The target is a colicin D immunity protein domain-containing protein from Pseudomonadota.

Target sequence: MSAIDKYILLITQFVAGDVTEVQFETSYLRMFKSESMVLSEETYDVLNELFICVDAYCSDPHLRDEEDLDDLELLESAKEALKKLV

Starting minibinder: SIEALAARLSKAINRRESFLEDLLEELESDEDEDEEVEELIEEVEELLDKLRGVKRKFRATGEQDIKKLAVEAKKIKKAAREVFAAVVKRRRQ

Modelled complex:
């Protein structure tokens, strides 16, 4: 499975509701941290934009501030990324 | 509850620490020991020290103190994002 296929699969699972926000956060950060960088610049830019959103995601409303993303904002960011990747 | 809040913050802190430790390992194994690598190593080491300081303050902390520690950890997370971007730029060279 190619690197981009792994990202598309994970993002699709999240958008479809098959994984939780926290599961998506954990998996995405782990995958992007170890990215081998063989991706095109365009694909990398999309994945990096999503990484910034995932990194800013805060699941706990008591810890979240205006700069953080909530559950809905994370979902919308993932949908936007998926649109650009497929 | 305060226990749930503390547990979630602890997990977030541990994830960020592991993230920074992996970056440091990558930078220390970089064959090009140029000024940029040395500066990035120093930045990661400083961020790790700050994050570990937050971890040490974590115990026996009330809700307001936990929120203060969360703010401090978030600043470290944002700074780590910038260092990660620099590391990725080196990977793509």
């Amino acid at each position: 499975m190619s690197a981009i296929d792994k990202y598309i699969l994970l993002i699709t699972q999240f958008v479809a509701g098959d994984v939780t926000e926290v599961q998506f956060e954990t998996s995405y950060l782990r995958m992007f941290k170890s990215e081998s960088m063989v991706l095109s610049e365009e694909t990398y830019d999309v994945l990096n934009e999503l990484f910034i959103c995932v990194d800013a995601y805060c699941s706990d409303p008591h810890l979240r501030d205006e700069e953080d993303l909530d559950d809905l904002e994370l979902l919308e960011s993932a949908k936007e990324a998926l649109k650009k990747l497929v | 509850s305060i226990e749930a809040l503390a547990a979630r913050l602890s997990k977030a802190i541990n994830r960020r620490e592991s993230f920074l430790e992996d970056l440091l390992e990558e930078l220390e194994s970089d064959e090009d020991e140029d000024e940029e690598v040395e500066e990035l190593i120093e930045e990661v080491e400083e961020l790790l020290d700050k994050l570990r300081g937050v971890k040490r303050k974590f115990r026996a902390t009330g809700e307001q103190d936990i929120k203060k520690l969360a703010v401090e950890a978030k600043k470290i997370k944002k700074a780590a994002r910038e260092v990660f971007a620099a590391v990725v730029k080196r990977r793509r060279q």

All structures and outcomes here come from computation, and no affinity has been measured.

## Mutant 1: positions 85 and 92

Changing alanine 85 to valine and arginine 92 to glutamine, both in binder helix 3, is predicted to boost binding. Val85 reaches target Phe51, where alanine made no lasting contact. Gln92 keeps arginine's contact with target Tyr44 and trades packing against Met37 for hydrogen bonds to the Met37 and Leu39 backbone. Either edit could be responsible, and both enter the current lead.

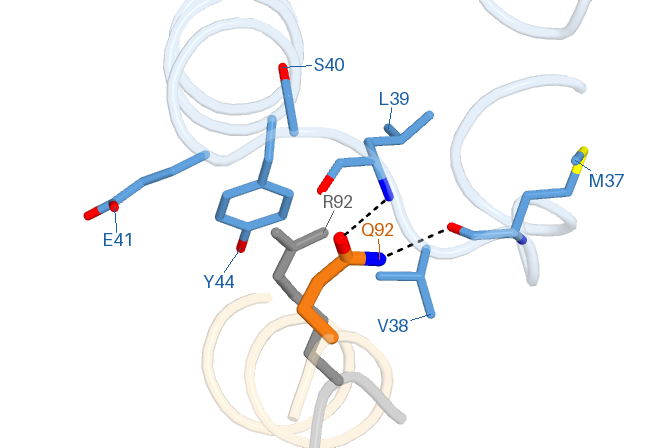
Arginine 92 to glutamine near target Met37, Leu39 and Tyr44, with the old side chain gray, the new one orange and target residues blue. Here and below, any dashes link polar atoms that lie close in one sampled model; the text follows the consensus of the predictions, so the two can differ.

## Mutant 2: position 70

With alanine 70 to asparagine in helix 3, predicted affinity rises. Alanine only grazes Leu63 in a target loop, while asparagine rests against it and hydrogen bonds to its backbone, which probably explains the gain. The edit is kept.

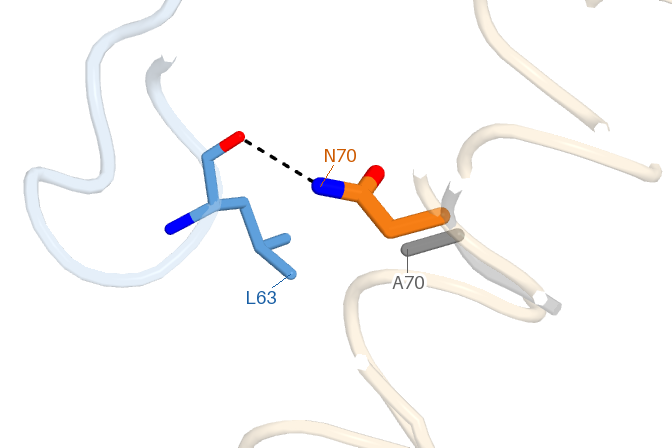
Alanine 70 to asparagine beside target Leu63.

## Mutant 3: positions 70 and 91

Combining asparagine 70 to tyrosine with arginine 91 to glutamine is predicted to diminish binding sharply. No reliable complex emerges. The edits put at risk Asn70's hydrogen bond to target Leu63 and Arg91's to the backbone of target Lys33 and Glu35, so neither can be singled out. Both are dropped.

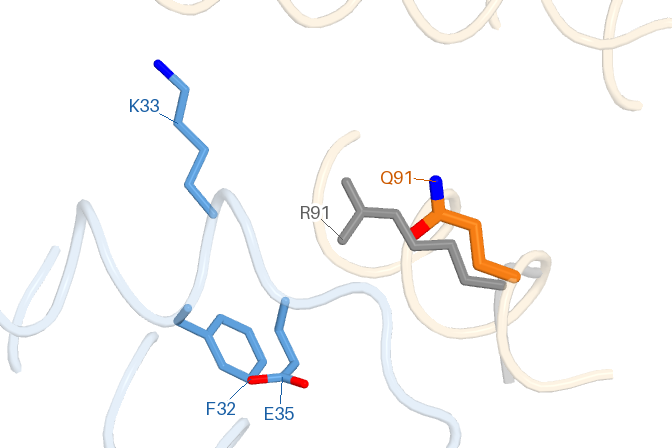
Arginine 91 to glutamine, overlaid on the earlier design's pose near target Phe32, Lys33 and Glu35.

## Mutant 4: position 77

Predicted affinity falls steeply with lysine 77 to alanine, and the binder's placement becomes uncertain. From helix 3, lysine lies against target Asp55 and hydrogen bonds to its backbone. Alanine has neither the reach nor a side-chain donor for this, so lysine stays.

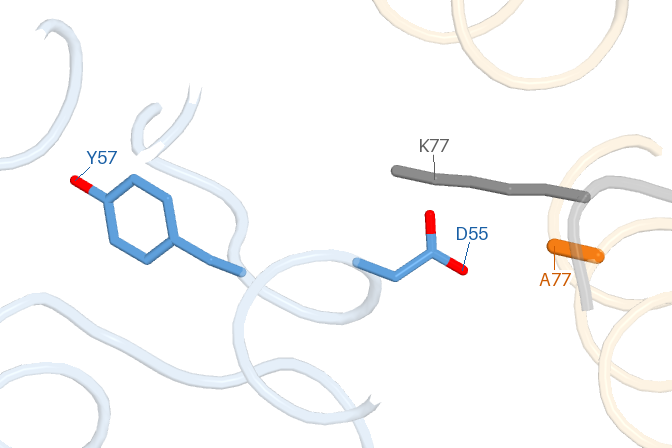
Lysine 77 to alanine near target Asp55 and Tyr57.

## Mutant 5: position 88

The mutant carrying valine 88 to serine in helix 3 is predicted to bind better. Valine sits against target Phe32 and Tyr44. Serine gives up Phe32 but adds a hydrogen bond to Tyr44, which binder Lys89 now also touches. A small polar group appears to suit this tyrosine, and Ser88 joins the current lead.

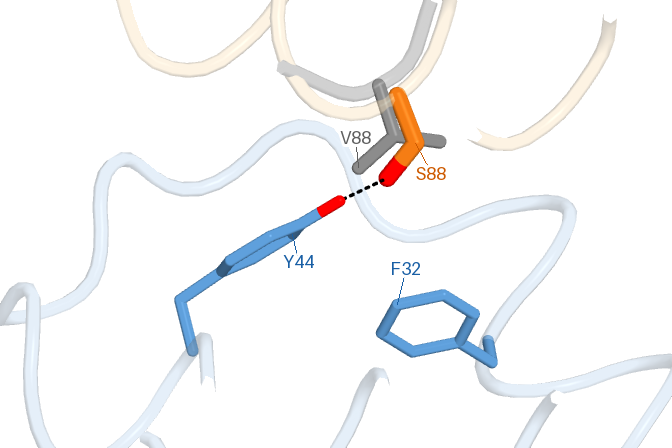
Valine 88 to serine beside target Phe32 and Tyr44.

## Mutant 6: position 74

Changing lysine 74 to phenylalanine in helix 3 is predicted to be very harmful, leaving no dependable binding pose. Lysine forms a salt bridge with target Asp68 and a hydrogen bond to the Leu63 backbone. An uncharged ring can supply neither to this acidic loop, and the edit is discarded.

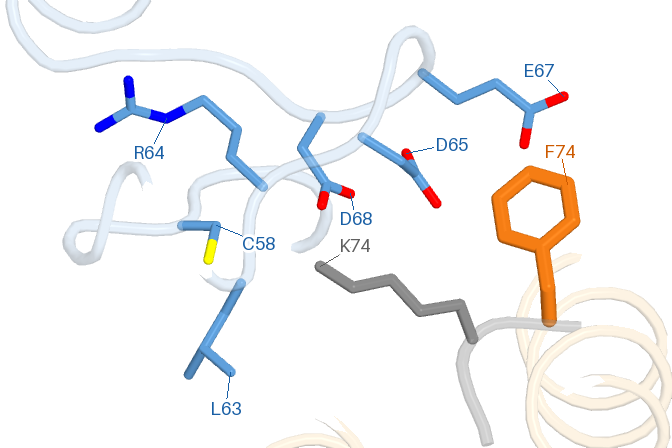
Lysine 74 to phenylalanine near target Leu63, Asp65, Glu67 and Asp68.

## Mutant 7: position 8

In helix 1, arginine 8 to asparagine is predicted to be harmless, with essentially no change in binding. A hydrogen bond to target Asp60 replaces arginine's salt bridge and packing there, suggesting that the charge is dispensable. The current lead keeps arginine.

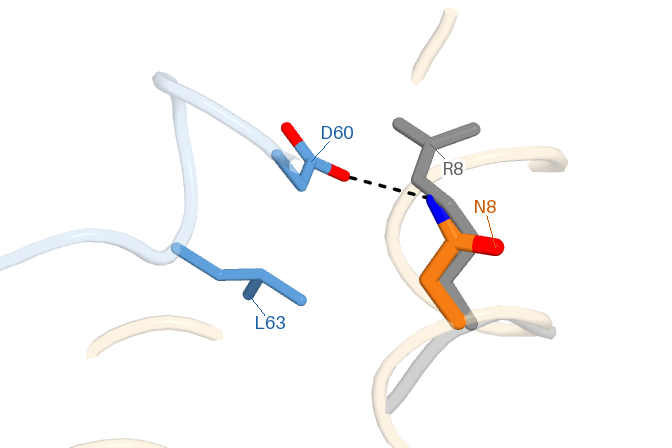
Arginine 8 to asparagine near target Asp60 and Leu63.

## Mutant 8: positions 81 and 84

Predicted affinity is far lower with arginine 81 to phenylalanine plus phenylalanine 84 to leucine, and the complex cannot be modelled with confidence. Arg81 pairs with target Asp55 and lies across Ile52 and Ala56, while Phe84 covers target Phe32, Lys33 and Phe51. Lost charge or reduced hydrophobic bulk could each hurt the middle of helix 3. Neither edit is retained.

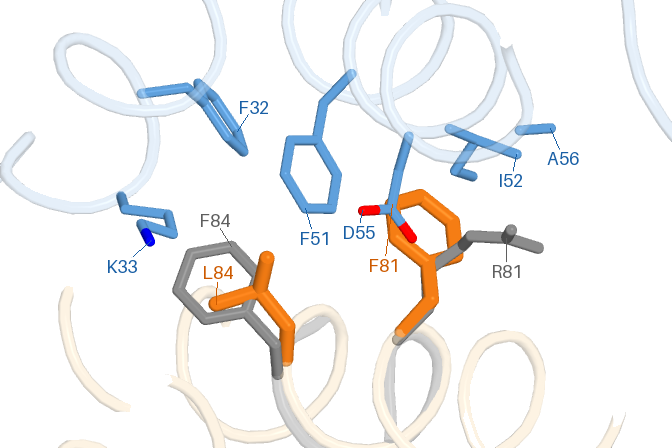
Arginine 81 to phenylalanine and phenylalanine 84 to leucine, overlaid on the earlier design's pose near target Phe32, Phe51 and Asp55.

## Mutant 9: positions 74 and 91

With lysine 74 to arginine and arginine 91 to tyrosine, the binder is predicted to bind much worse. Its pose is again unresolved. Arginine preserves the charge facing target Asp68 but may not fit as lysine does, and tyrosine may fail to reproduce Arg91's bonds to the target backbone. The two effects cannot be separated, and both edits are set aside.

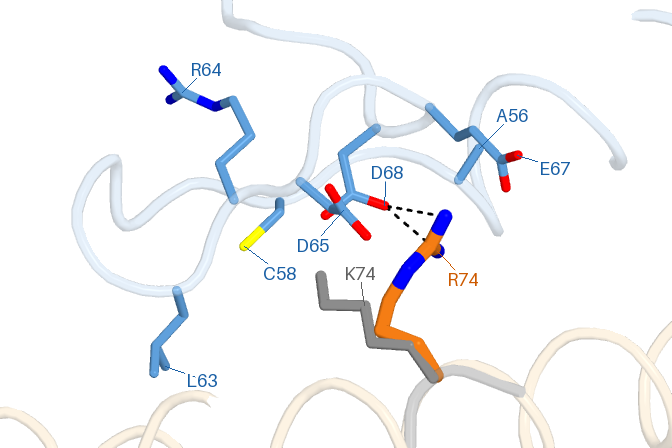
Lysine 74 to arginine near target Leu63, Asp65 and Asp68.

## Mutant 10: positions 84 and 85

Changing phenylalanine 84 to isoleucine and valine 85 to methionine leaves predicted affinity about level. Ile84 holds target Phe32 and Phe51 but loses Lys33, which binder Leu23 and Glu26 now contact. Met85 adds target Ile52 to valine's contacts with Asn48 and Phe51. This patch seems to accept different hydrophobic shapes, though gains and losses may cancel. The current lead is unchanged.

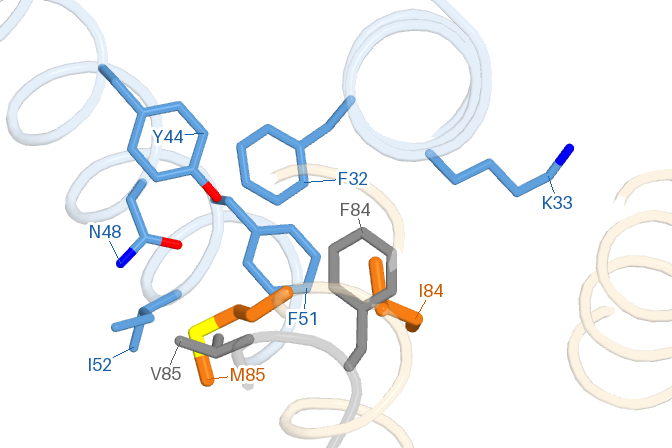
Phenylalanine 84 to isoleucine and valine 85 to methionine near target Phe32, Asn48, Phe51 and Ile52.

## Mutant 11: position 81

Arginine 81 to asparagine is predicted to diminish binding greatly, with no trustworthy docked structure. Short, neutral asparagine cannot form the salt bridge to target Asp55 and probably covers less of Ile52 and Ala56. Arginine remains.

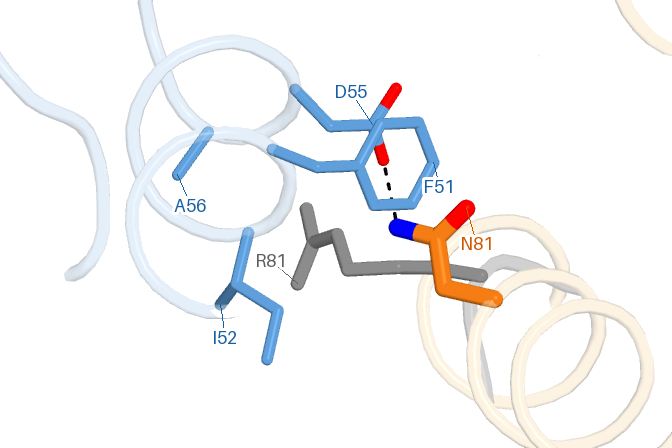
Arginine 81 to asparagine near target Ile52, Asp55 and Ala56.

## Mutant 12: position 81

With arginine 81 to lysine, predicted affinity falls a long way and the pose is uncertain. Positive charge alone is apparently insufficient. Arginine's longer reach and flat guanidinium group may be what let it engage target Asp55 while lying over Ile52 and Ala56, so it stays.

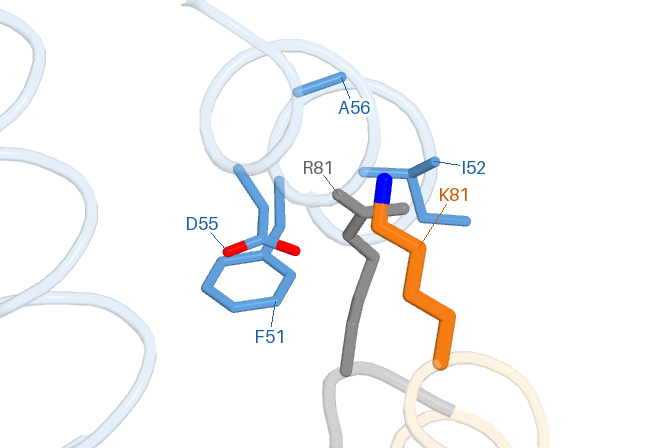
Arginine 81 to lysine near target Ile52, Asp55 and Ala56.

## Mutant 13: position 78

Lysine 78 to arginine in helix 3 is predicted to be helpful. Lysine pairs only with target Glu67, whereas arginine lies along Glu67 and forms salt bridges to both it and Asp65. Its broader charged group likely suits these clustered acids, and the edit is carried forward.

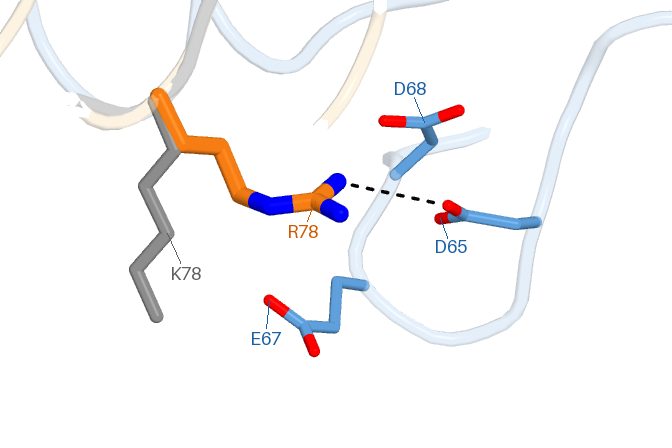
Lysine 78 to arginine beside target Asp65, Glu67 and Asp68.

## Mutant 14: positions 20 and 26

Predicted affinity is much lower after leucine 20 to isoleucine and glutamate 26 to leucine in helix 1. Neither position contacts the target consistently, before or after. Elsewhere, some contacts form while others lapse, including binder Arg91's bond to the target Lys33 backbone. An indirect shift is possible, but the contacts give no clear cause. Both edits are dropped.

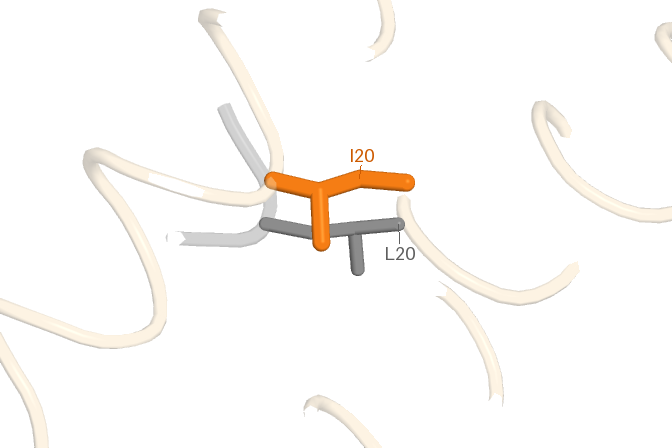
Leucine 20 to isoleucine, with no target residue near enough to show.

## Mutant 15: positions 5 and 91

Pairing leucine 5 to tyrosine with arginine 91 to tryptophan gives a mutant predicted to bind worse. In helix 1, Tyr5 keeps leucine's contacts with target His62 and Leu63. Trp91 loses arginine's bonds to the target Lys33 and Glu35 backbone, and binder Gln92 lets go of target Leu39. This points toward position 91 without isolating it, and neither edit is kept.

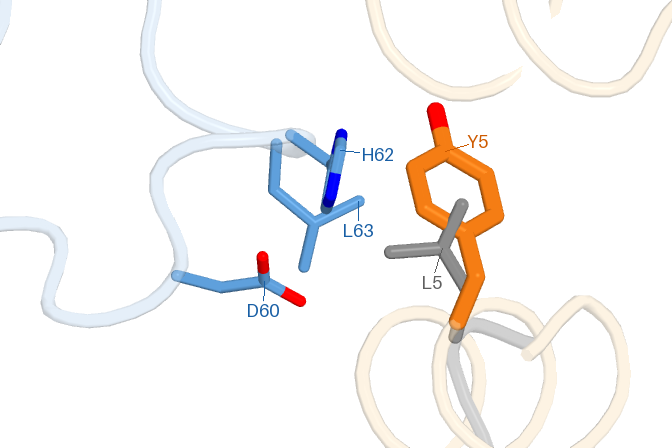
Leucine 5 to tyrosine near target Asp60, His62 and Leu63.

## Mutant 16: position 19

Phenylalanine 19 to tyrosine in helix 1 is predicted to be strongly harmful. Both rings lean on target Lys33, and binder Arg78 even gains a salt bridge to target Asp68, so the contacts do not account for the loss. The added hydroxyl may be poorly accommodated. Phenylalanine stays.

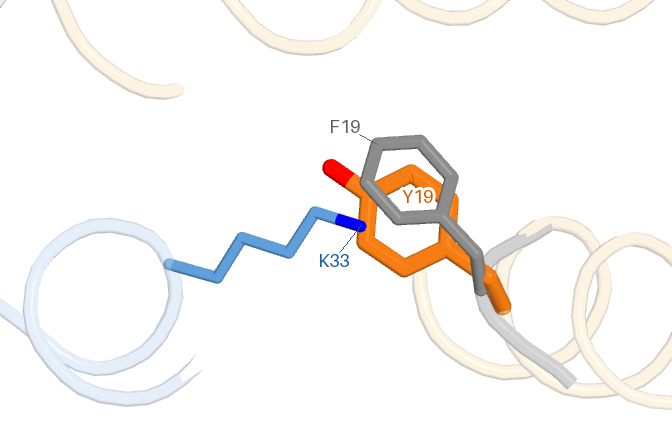
Phenylalanine 19 to tyrosine beside target Lys33.

## Mutant 17: positions 5 and 8

With leucine 5 to threonine and arginine 8 to asparagine, predicted affinity is higher. Thr5 still touches target His62 and Leu63, and Asn8 swaps the salt bridge with target Asp60 for a hydrogen bond. Binder Arg78 additionally pairs with target Asp68, and binder Arg81 bonds to the target Asp55 backbone. Asn8 alone made little difference on an earlier lead, so Thr5 or the combination may let the binder settle more favorably. Both edits are kept.

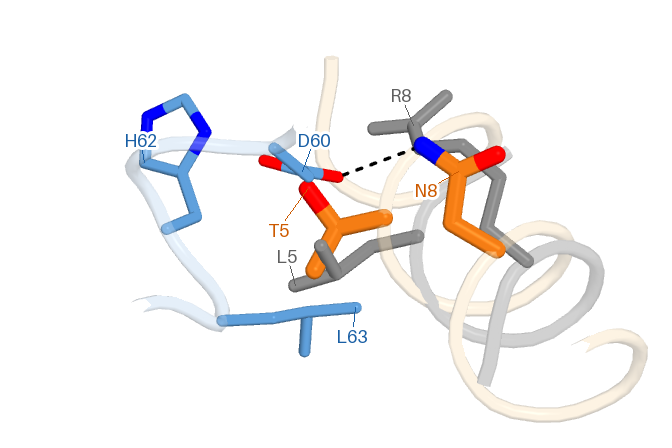
Leucine 5 to threonine and arginine 8 to asparagine near target Asp60, His62 and Leu63.

## The final design and the target's preferences

Mutant 17 is the best design overall. It has a confidently modelled interface and is predicted to bind far better than the starting design.

Final sequence: SIEATAANLSKAINRRESFLEDLLEELESDEDEDEEVEELIEEVEELLDKLRGVKRKFRATGEQDIKKLNVEAKKIKRAAREVFVAVSKRRQQ

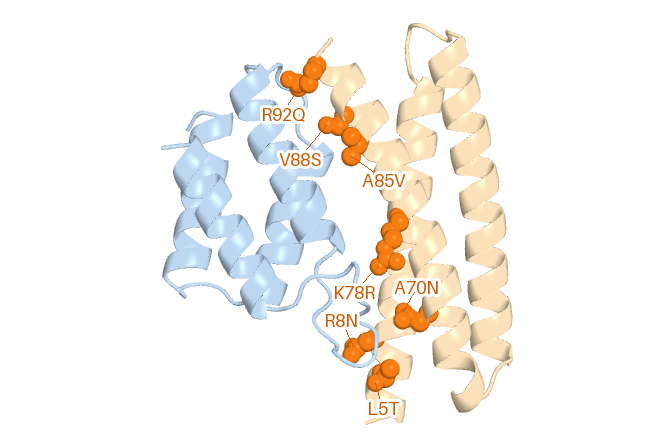
The final complex, with the target pale blue, the binder pale orange and side chains that differ from the start as orange spheres.

The predictions favor an interface carried mainly by binder helix 3, with long, basic side chains facing the target's acids. Binder Lys77 and Arg81 engage target Asp55, while binder Lys74 and Arg78 meet the loop bearing Asp65, Glu67 and Asp68. Identity matters as well as charge, since arginine outperforms lysine at both 78 and 81.

Around target Phe32 and Phe51, the predictions favor hydrophobic residues at binder positions 84 and 85, with some freedom of shape. On either side they favor hydrogen bonding, from binder Asn70, Arg91 and Gln92 to the target backbone and from binder Ser88 to target Tyr44. In helix 1, the preferred combination is compact, polar Thr5 and Asn8, with Phe19 retained.

The predictions argue against shortening Lys77, replacing Arg81, or placing phenylalanine at 74 or tyrosine at 19. Every mutant replacing Arg91 also fares worse, though always with a second edit present. Positions without direct contacts deserve care too, as the paired edits at 20 and 26 carry a large predicted cost.